Mutating a minibinder against a fungal cupin

The binder covers a largely nonpolar surface on a Cupin 2 conserved barrel domain-containing protein from Pleosporales, spanning an exposed strand edge, nearby loops and adjoining helices.

Target sequence: MIYPSPANDYRTATVVVAPGSKWHVGAHWHEAYDEVMRIAKGRAKIRLGNTFRVIGPEDGEIFIPKFVVHDIMRADVDAKVGEGDDEELWIEERGEPVDGSKEVFFRNVFSVMADREKFGWKMPLQLLLTLIYTDGYLVILPGPARFWFTYGLYAMMRPLLFWLGLKPFYDEYTPERLRGIASELAARKSKEQ

Starting binder sequence: MKLEEKFSFKSDDVELDMYAVFREDDGYSTITLEVDEKEKKDGKNSADRLYYEFIMQIVFAQL

This is the structural model for those sequences.
Amino acid sequence: MIYPSPANDYRTATVVVAPGSKWHVGAHWHEAYDEVMRIAKGRAKIRLGNTFRVIGPEDGEIFIPKFVVHDIMRADVDAKVGEGDDEELWIEERGEPVDGSKEVFFRNVFSVMADREKFGWKMPLQLLLTLIYTDGYLVILPGPARFWFTYGLYAMMRPLLFWLGLKPFYDEYTPERLRGIASELAARKSKEQ
Amino acid sequence: MKLEEKFSFKSDDVELDMYAVFREDDGYSTITLEVDEKEKKDGKNSADRLYYEFIMQIVFAQL
Repeated sequence: MIYPSPANDYRTATVVVAPGSKWHVGAHWHEAYDEVMRIAKGRAKIRLGNTFRVIGPEDGEIFIPKFVVHDIMRADVDAKVGEGDDEELWIEERGEPVDGSKEVFFRNVFSVMADREKFGWKMPLQLLLTLIYTDGYLVILPGPARFWFTYGLYAMMRPLLFWLGLKPFYDEYTPERLRGIASELAARKSKEQ
Repeated sequence: MKLEEKFSFKSDDVELDMYAVFREDDGYSTITLEVDEKEKKDGKNSADRLYYEFIMQIVFAQL
């Protein structure tokens, strides 16, 4: 068994999915980062493009290239209540390159949700703006036009979100050590798509 | 240093409990997300479910 090194541990996200959970990530893709994923415990069903695979610890690291739509869930996601595996699913993943952008995203997103009374009805819109600036592309319209639909929607929504007074990232939510990368992400032009 | 955030969503159709732990040691960091989403057996699709799905699709889109 290979444990992540301290460098991998300090640069990875770990998702622990309870037995019986119907949780899934949701179909999406990235354009600036590849992803490397590993199942530490349990069994998952992963979508890669248009294919689905059941994976477990025996599969080692799974590479998810840029532009590949992906999704992940428990292999027993379709089991009836009480009929699935009792084992937790442990998913470990990192982006390539590792630059702290994933942590900038999660710190802002969880802080916005904890402060949701401050944002009111704008809270989901704030989350979307943060995602737009962290290389997350949702599959909103499935099918062959999915890339252009999301690109168009992001391009239209971005100026509207700024008109509402929202920002991609907040200094009060972003540790000092990450403010450099947050500034780079905020200054980075989204791809013209 | 360790920072923790909890998020719960409850509606007629779904319950989510989520717990996020951010760890930082010697200039490195990791994120651990514990998720438990349960469908309620007698729930129906609703506006609350659509709102929930939109939020969660965003939250997890860096995975």

The 63-residue binder pairs its third strand with target T12 to A18. Its sheet covers target F106 and F110, its helix lies along target M123 to L131, and its tail reaches target H28 and T134. All structures and binding effects here come from computation, not measurement. Each design is made from the running best and compared with it.

Design 1. What do M18K and F22N do in the binder's second strand? Result: They are predicted to impair binding and are dropped. M18 lay against target F110, and F22 against target F106 and R107. Neither polar replacement holds a contact, the binder shifts, and its E24 loses a salt bridge to target R177. Uncovering the aromatic patch probably costs binding, though neither mutation is isolated.

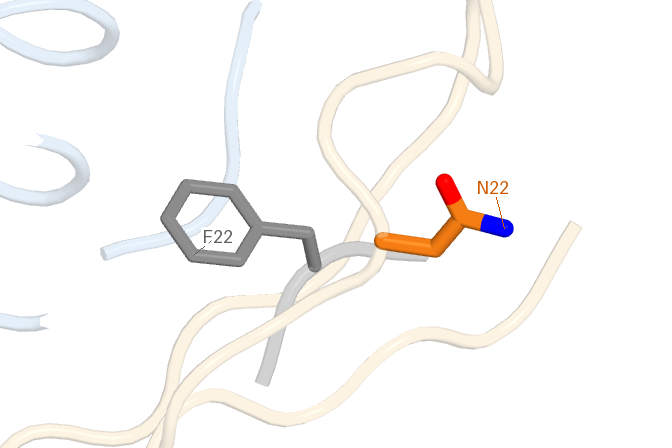
F22N, with the old binder overlaid on the new pose; old side chains are gray, new ones orange and target residues blue, though none is near enough to draw here. These views use one predicted model apiece and draw its polar contacts as dashes; the discussion ignores those that don't recur across predictions.

Design 2. How does V35I fare in the third strand? Result: It is predicted to be harmless but brings no gain, so valine stays. Isoleucine keeps the backbone hydrogen bonds to target V16 and A18 and the contact with target W23, trading target V17 for V15. Either branched, nonpolar residue seems to fit.

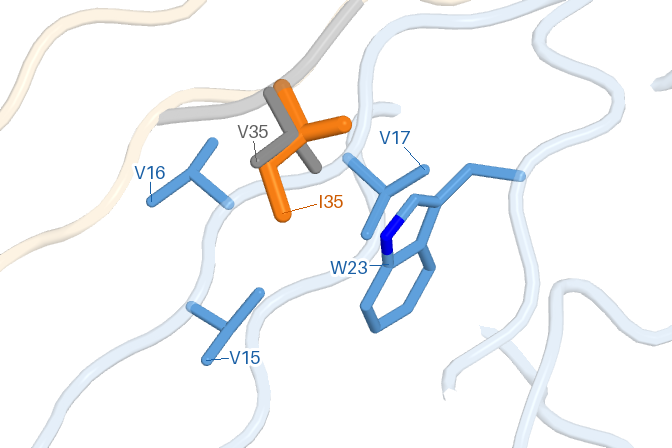
V35I beside target V15, V16, V17 and W23.

Design 3. What follows from Q62Y in the tail? Result: This design is expected to be a weaker binder and is set aside. Glutamine hydrogen-bonded to both the side chain and backbone of target T134. Tyrosine reaches target H30, Y33 and S101 but gives up those bonds and the contact with target F106. The amide's specific fit apparently outweighs a ring's reach.

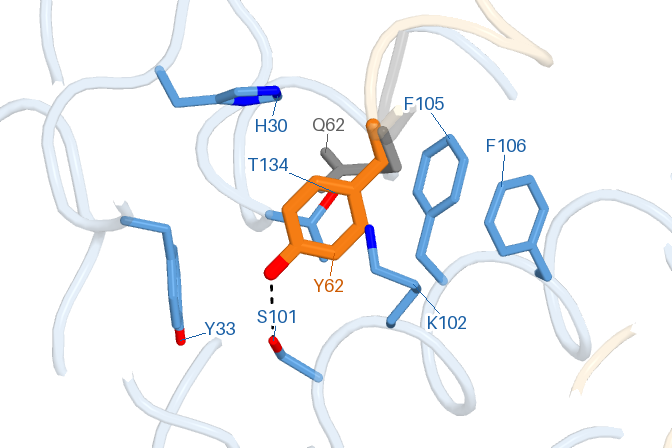
Q62Y among target H30, Y33, F105, F106 and T134.

Design 4. What about I31S, in the third strand? Result: The mutation is predicted to be harmful, so isoleucine remains. I31 rested on target E103 and F106, its backbone bonded to target T12 and T14. Serine touches only target M1, and binder L33 also loses its bond to T14. Removing nonpolar bulk seems to unseat this end of the strand.

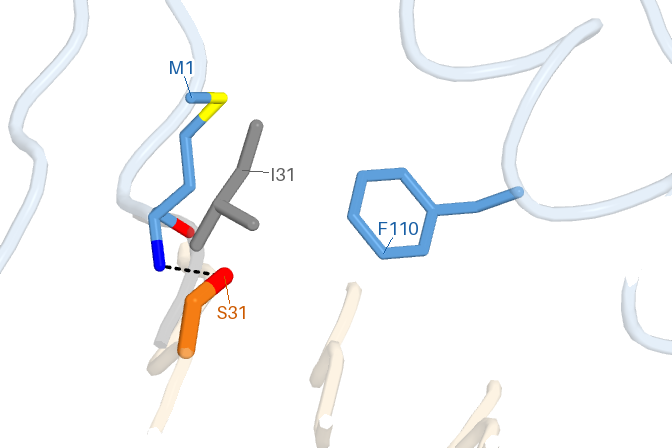
I31S near target M1 and F110, with the old binder overlaid on the new pose.

Design 5. Does D25L, in the second strand, matter? Result: Predicted binding is essentially unchanged, and the running best stands. Neither residue holds a contact with the target, so the added nonpolar surface presumably has nothing to bury.

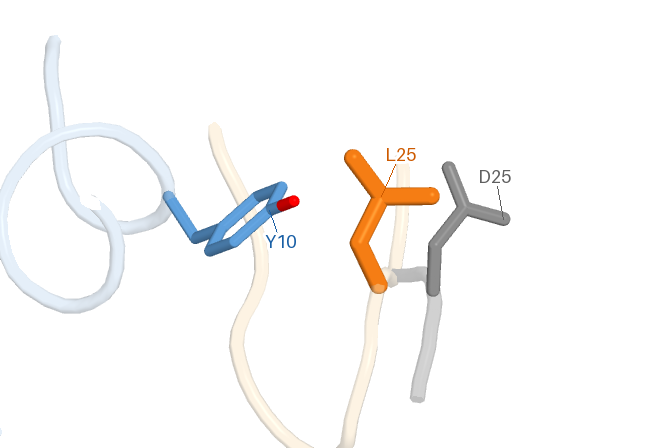
D25L near target Y10.

Design 6. How do D25S and I31Q fare together? Result: They are predicted to diminish binding and are discarded. Position 25 still has no steady partner. Q31 keeps target T14 and E103 but loses T12 and F106, while binder E37 loses its bonds to target S21 and K22. Given design 4, position 31 is the likelier cause.

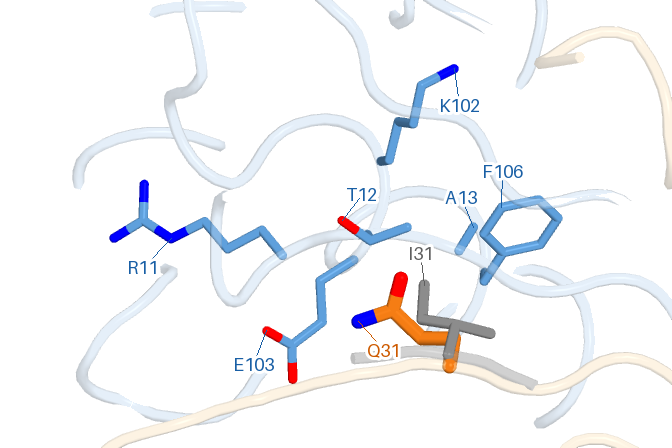
I31Q beside target T12, E103 and F106.

Design 7. What does the charge reversal E53R do in the helix? Result: It is predicted to leave binding about the same and is not kept. Neither side chain engages the target steadily, which may explain why the charge matters little.

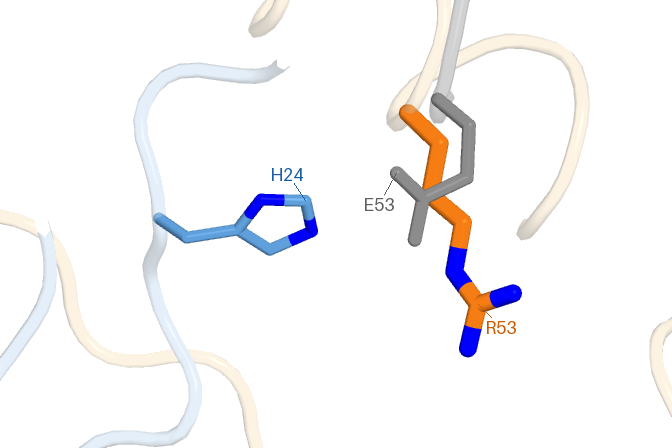
E53R near target H24.

Design 8. What of F60L and A61D, where helix meets tail? Result: A weaker binder is expected, and both are dropped. L60 still touches target W23 and V25, and D61 adds target G136 and L138 to alanine's H28 and L131. Burying a charge beside leucines may be costly, as may losing the ring; the pair cannot separate these explanations.

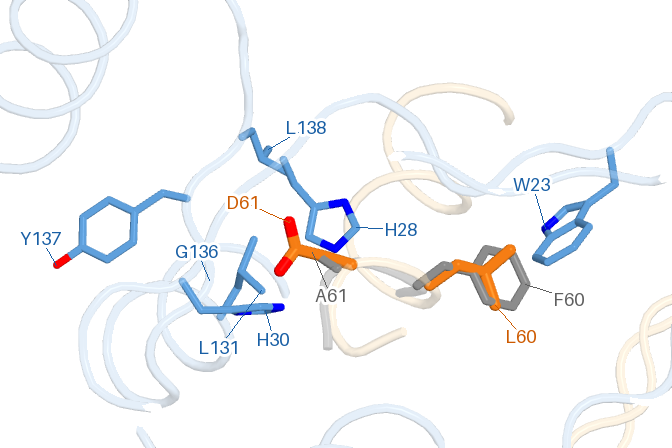
F60L and A61D with target W23, H28, L131, G136 and L138.

Design 9. How does E5A fare in the first strand? Result: It is predicted to be harmless, without enough benefit to be kept. Alanine touches target F110 as glutamate did, suggesting that this contact needs neither length nor charge.

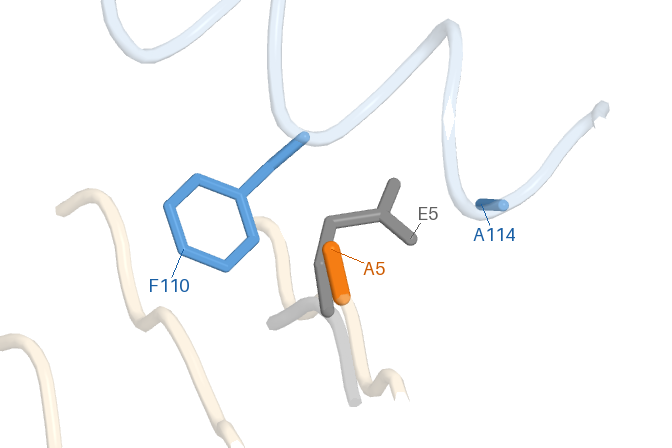
E5A beside target F110 and A114.

Design 10. What happens with I31N? Result: It is predicted to impair binding, and the running best is unchanged. Asparagine retains target F106 and the T14 bond but loses E103 and the T12 bond. Touching F106 seems insufficient: all three polar replacements point to a preference for a branched, nonpolar side chain, which suits both a strand and an aromatic neighbour.

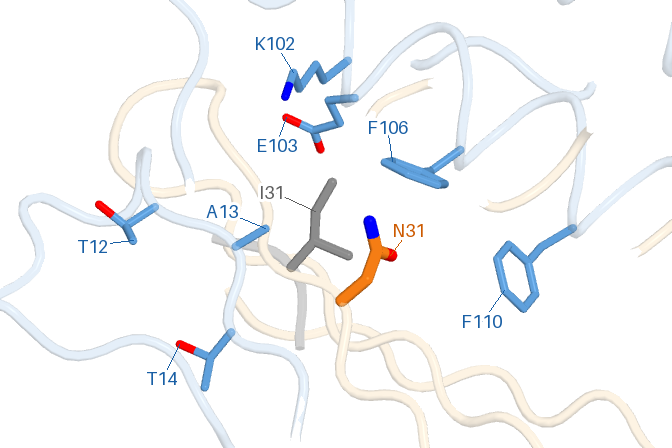
I31N beside target T12, T14, E103 and F106.

Design 11. What do K38R, in the third strand, and Q57N, in the helix, do? Result: They are predicted to boost binding, and this becomes the running best. Position 38 has no steady contact before or after. Q57 touched target L138 and bonded to the target V139 backbone, whereas N57 only grazes target V25, G26 and L138. These contacts do not explain the gain, and neither mutation can claim it alone.

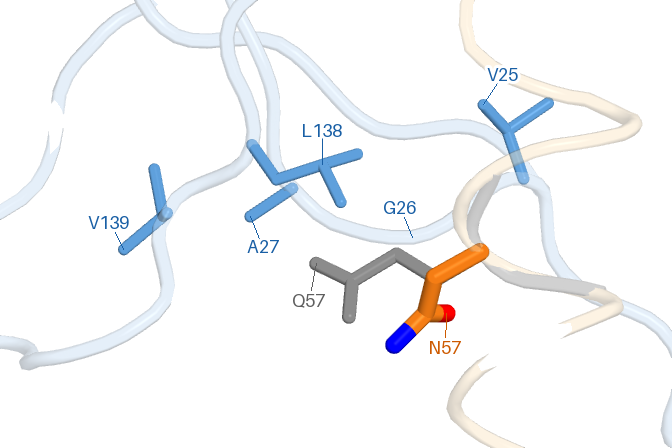
Q57N near target V25, G26, L138 and V139.

Design 12. How does E5D fare with F54N, in the helix? Result: This design is expected to be a much weaker binder and is rejected. D5 still touches target F110, but N54 loses phenylalanine's contact with target P124, as does binder I55. A polar residue on this nonpolar helix face is a plausible cause, though aspartate may contribute.

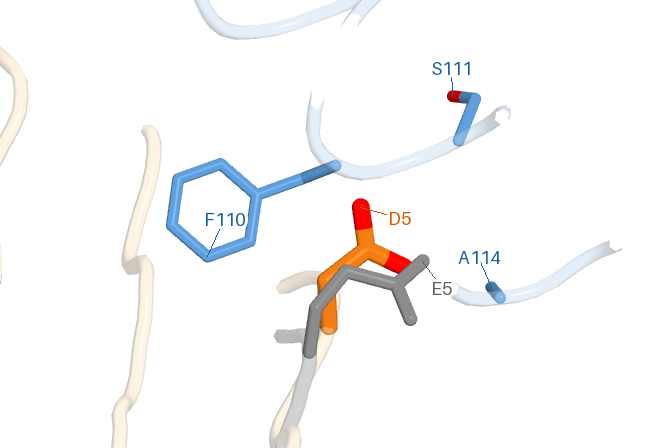
E5D beside target F110, S111 and A114.

Design 13. And E5N with Y19L, in the second strand? Result: The pair is predicted to improve binding, giving a new running best. N5 touches target F110 like its predecessor, and position 19 has no steady partner either way. The contacts offer no explanation, and the credit cannot be divided.

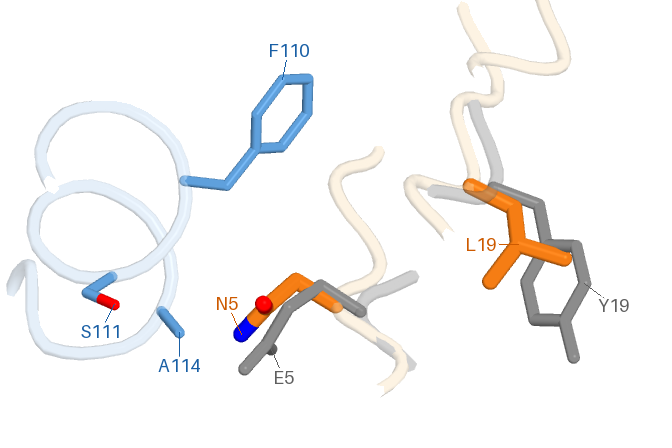
E5N and Y19L, with target F110, S111 and A114.

Design 14. What comes of L33M in the third strand and I58V in the helix? Result: Little change in binding is predicted, so neither is carried forward. M33 keeps leucine's backbone bonds and its contacts with target V15, F106 and F110. The smaller V58 loses target L128 but holds L127 and L131. Both sites appear to tolerate modest nonpolar swaps.

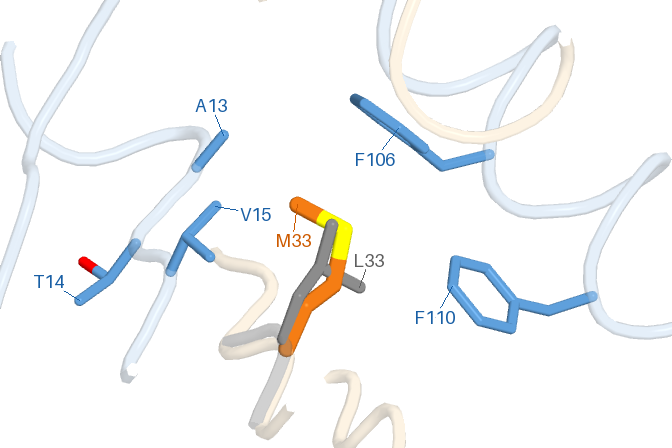
L33M beside target T14, V15, F106 and F110.

Design 15. What is the effect of E24M, in the second strand, with F60I? Result: They are predicted to diminish binding sharply and are discarded. M24 touches target R177 but cannot form the salt bridge. I60 still meets target W23 and V25, yet binder E37 loses its bonds to target S21 and K22, as in design 8. The lost charge, the lost ring or both could be responsible.

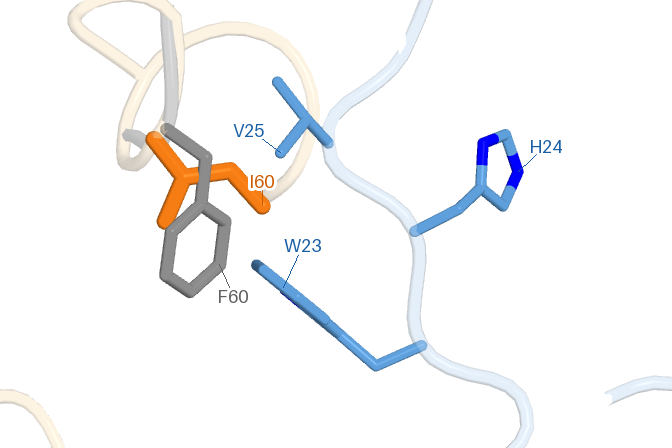
F60I beside target W23, H24 and V25.

Design 16. How do F22T and F54M fare? Result: They are predicted to be harmful, and both phenylalanines stay. In the running best, F22 covers target F106, R107 and F110; threonine merely brushes R107. M54 keeps target P124 but loses L128. Reduced nonpolar coverage at either site could account for the decline.

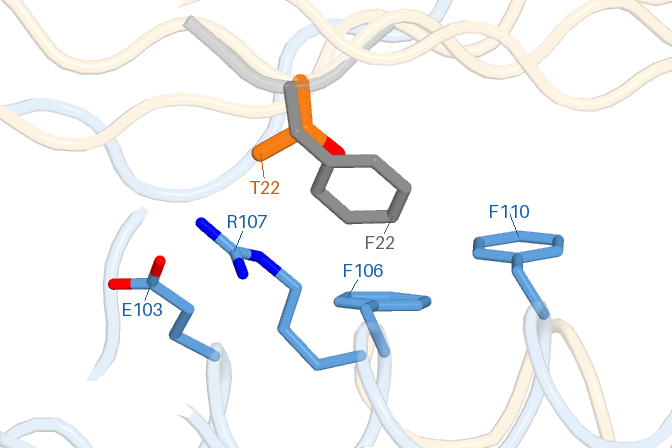
F22T near target F106, R107 and F110.

Design 17. What does E37F do in the third strand? Result: It is predicted to be helpful and becomes the running best. Phenylalanine keeps the backbone bonds to target S21 and K22 and the contact with W23, and now also lies against K22. A ring plausibly suits the tryptophan and the lysine's hydrocarbon stem. Elsewhere, binder F7 gains target R116 and M123, while binder F54 loses its contacts.

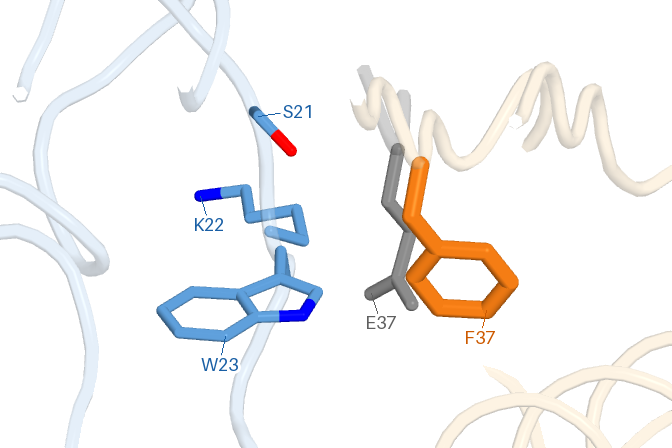
E37F beside target S21, K22 and W23.

The best design overall carries E5N, Y19L, E37F, K38R and Q57N. It is expected to be a much stronger binder than the start, and its interface is predicted with confidence.

Final binder sequence: MKLENKFSFKSDDVELDMLAVFREDDGYSTITLEVDFREKKDGKNSADRLYYEFIMNIVFAQL

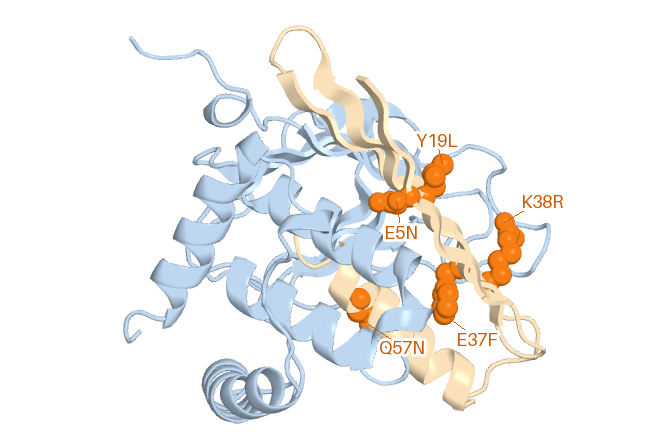
The final complex, with the target pale blue, the binder pale orange and the changed side chains as orange spheres.

What does this target want? The predictions favor a binder strand paired with target T14 to K22, with isoleucine at binder position 31, nonpolar residues at 33 and 35, and phenylalanine at 37 against target K22 and W23. They favor nonpolar cover for target F106 and F110 from binder M18, F22 and V59, and for target L127 and L131 from position 58. In the tail, binder Q62 supplies an amide for target T134, while L63 nestles against target V15, W23 and V25.

Evidence from paired mutations also supports keeping binder F54, F60, a small A61 and an acidic E24 facing target R177, and adopting N5 with L19 and R38 with N57. The predictions argue against polar residues at binder position 31, tyrosine at 62 and, less certainly, smaller polar replacements for F22 or F54.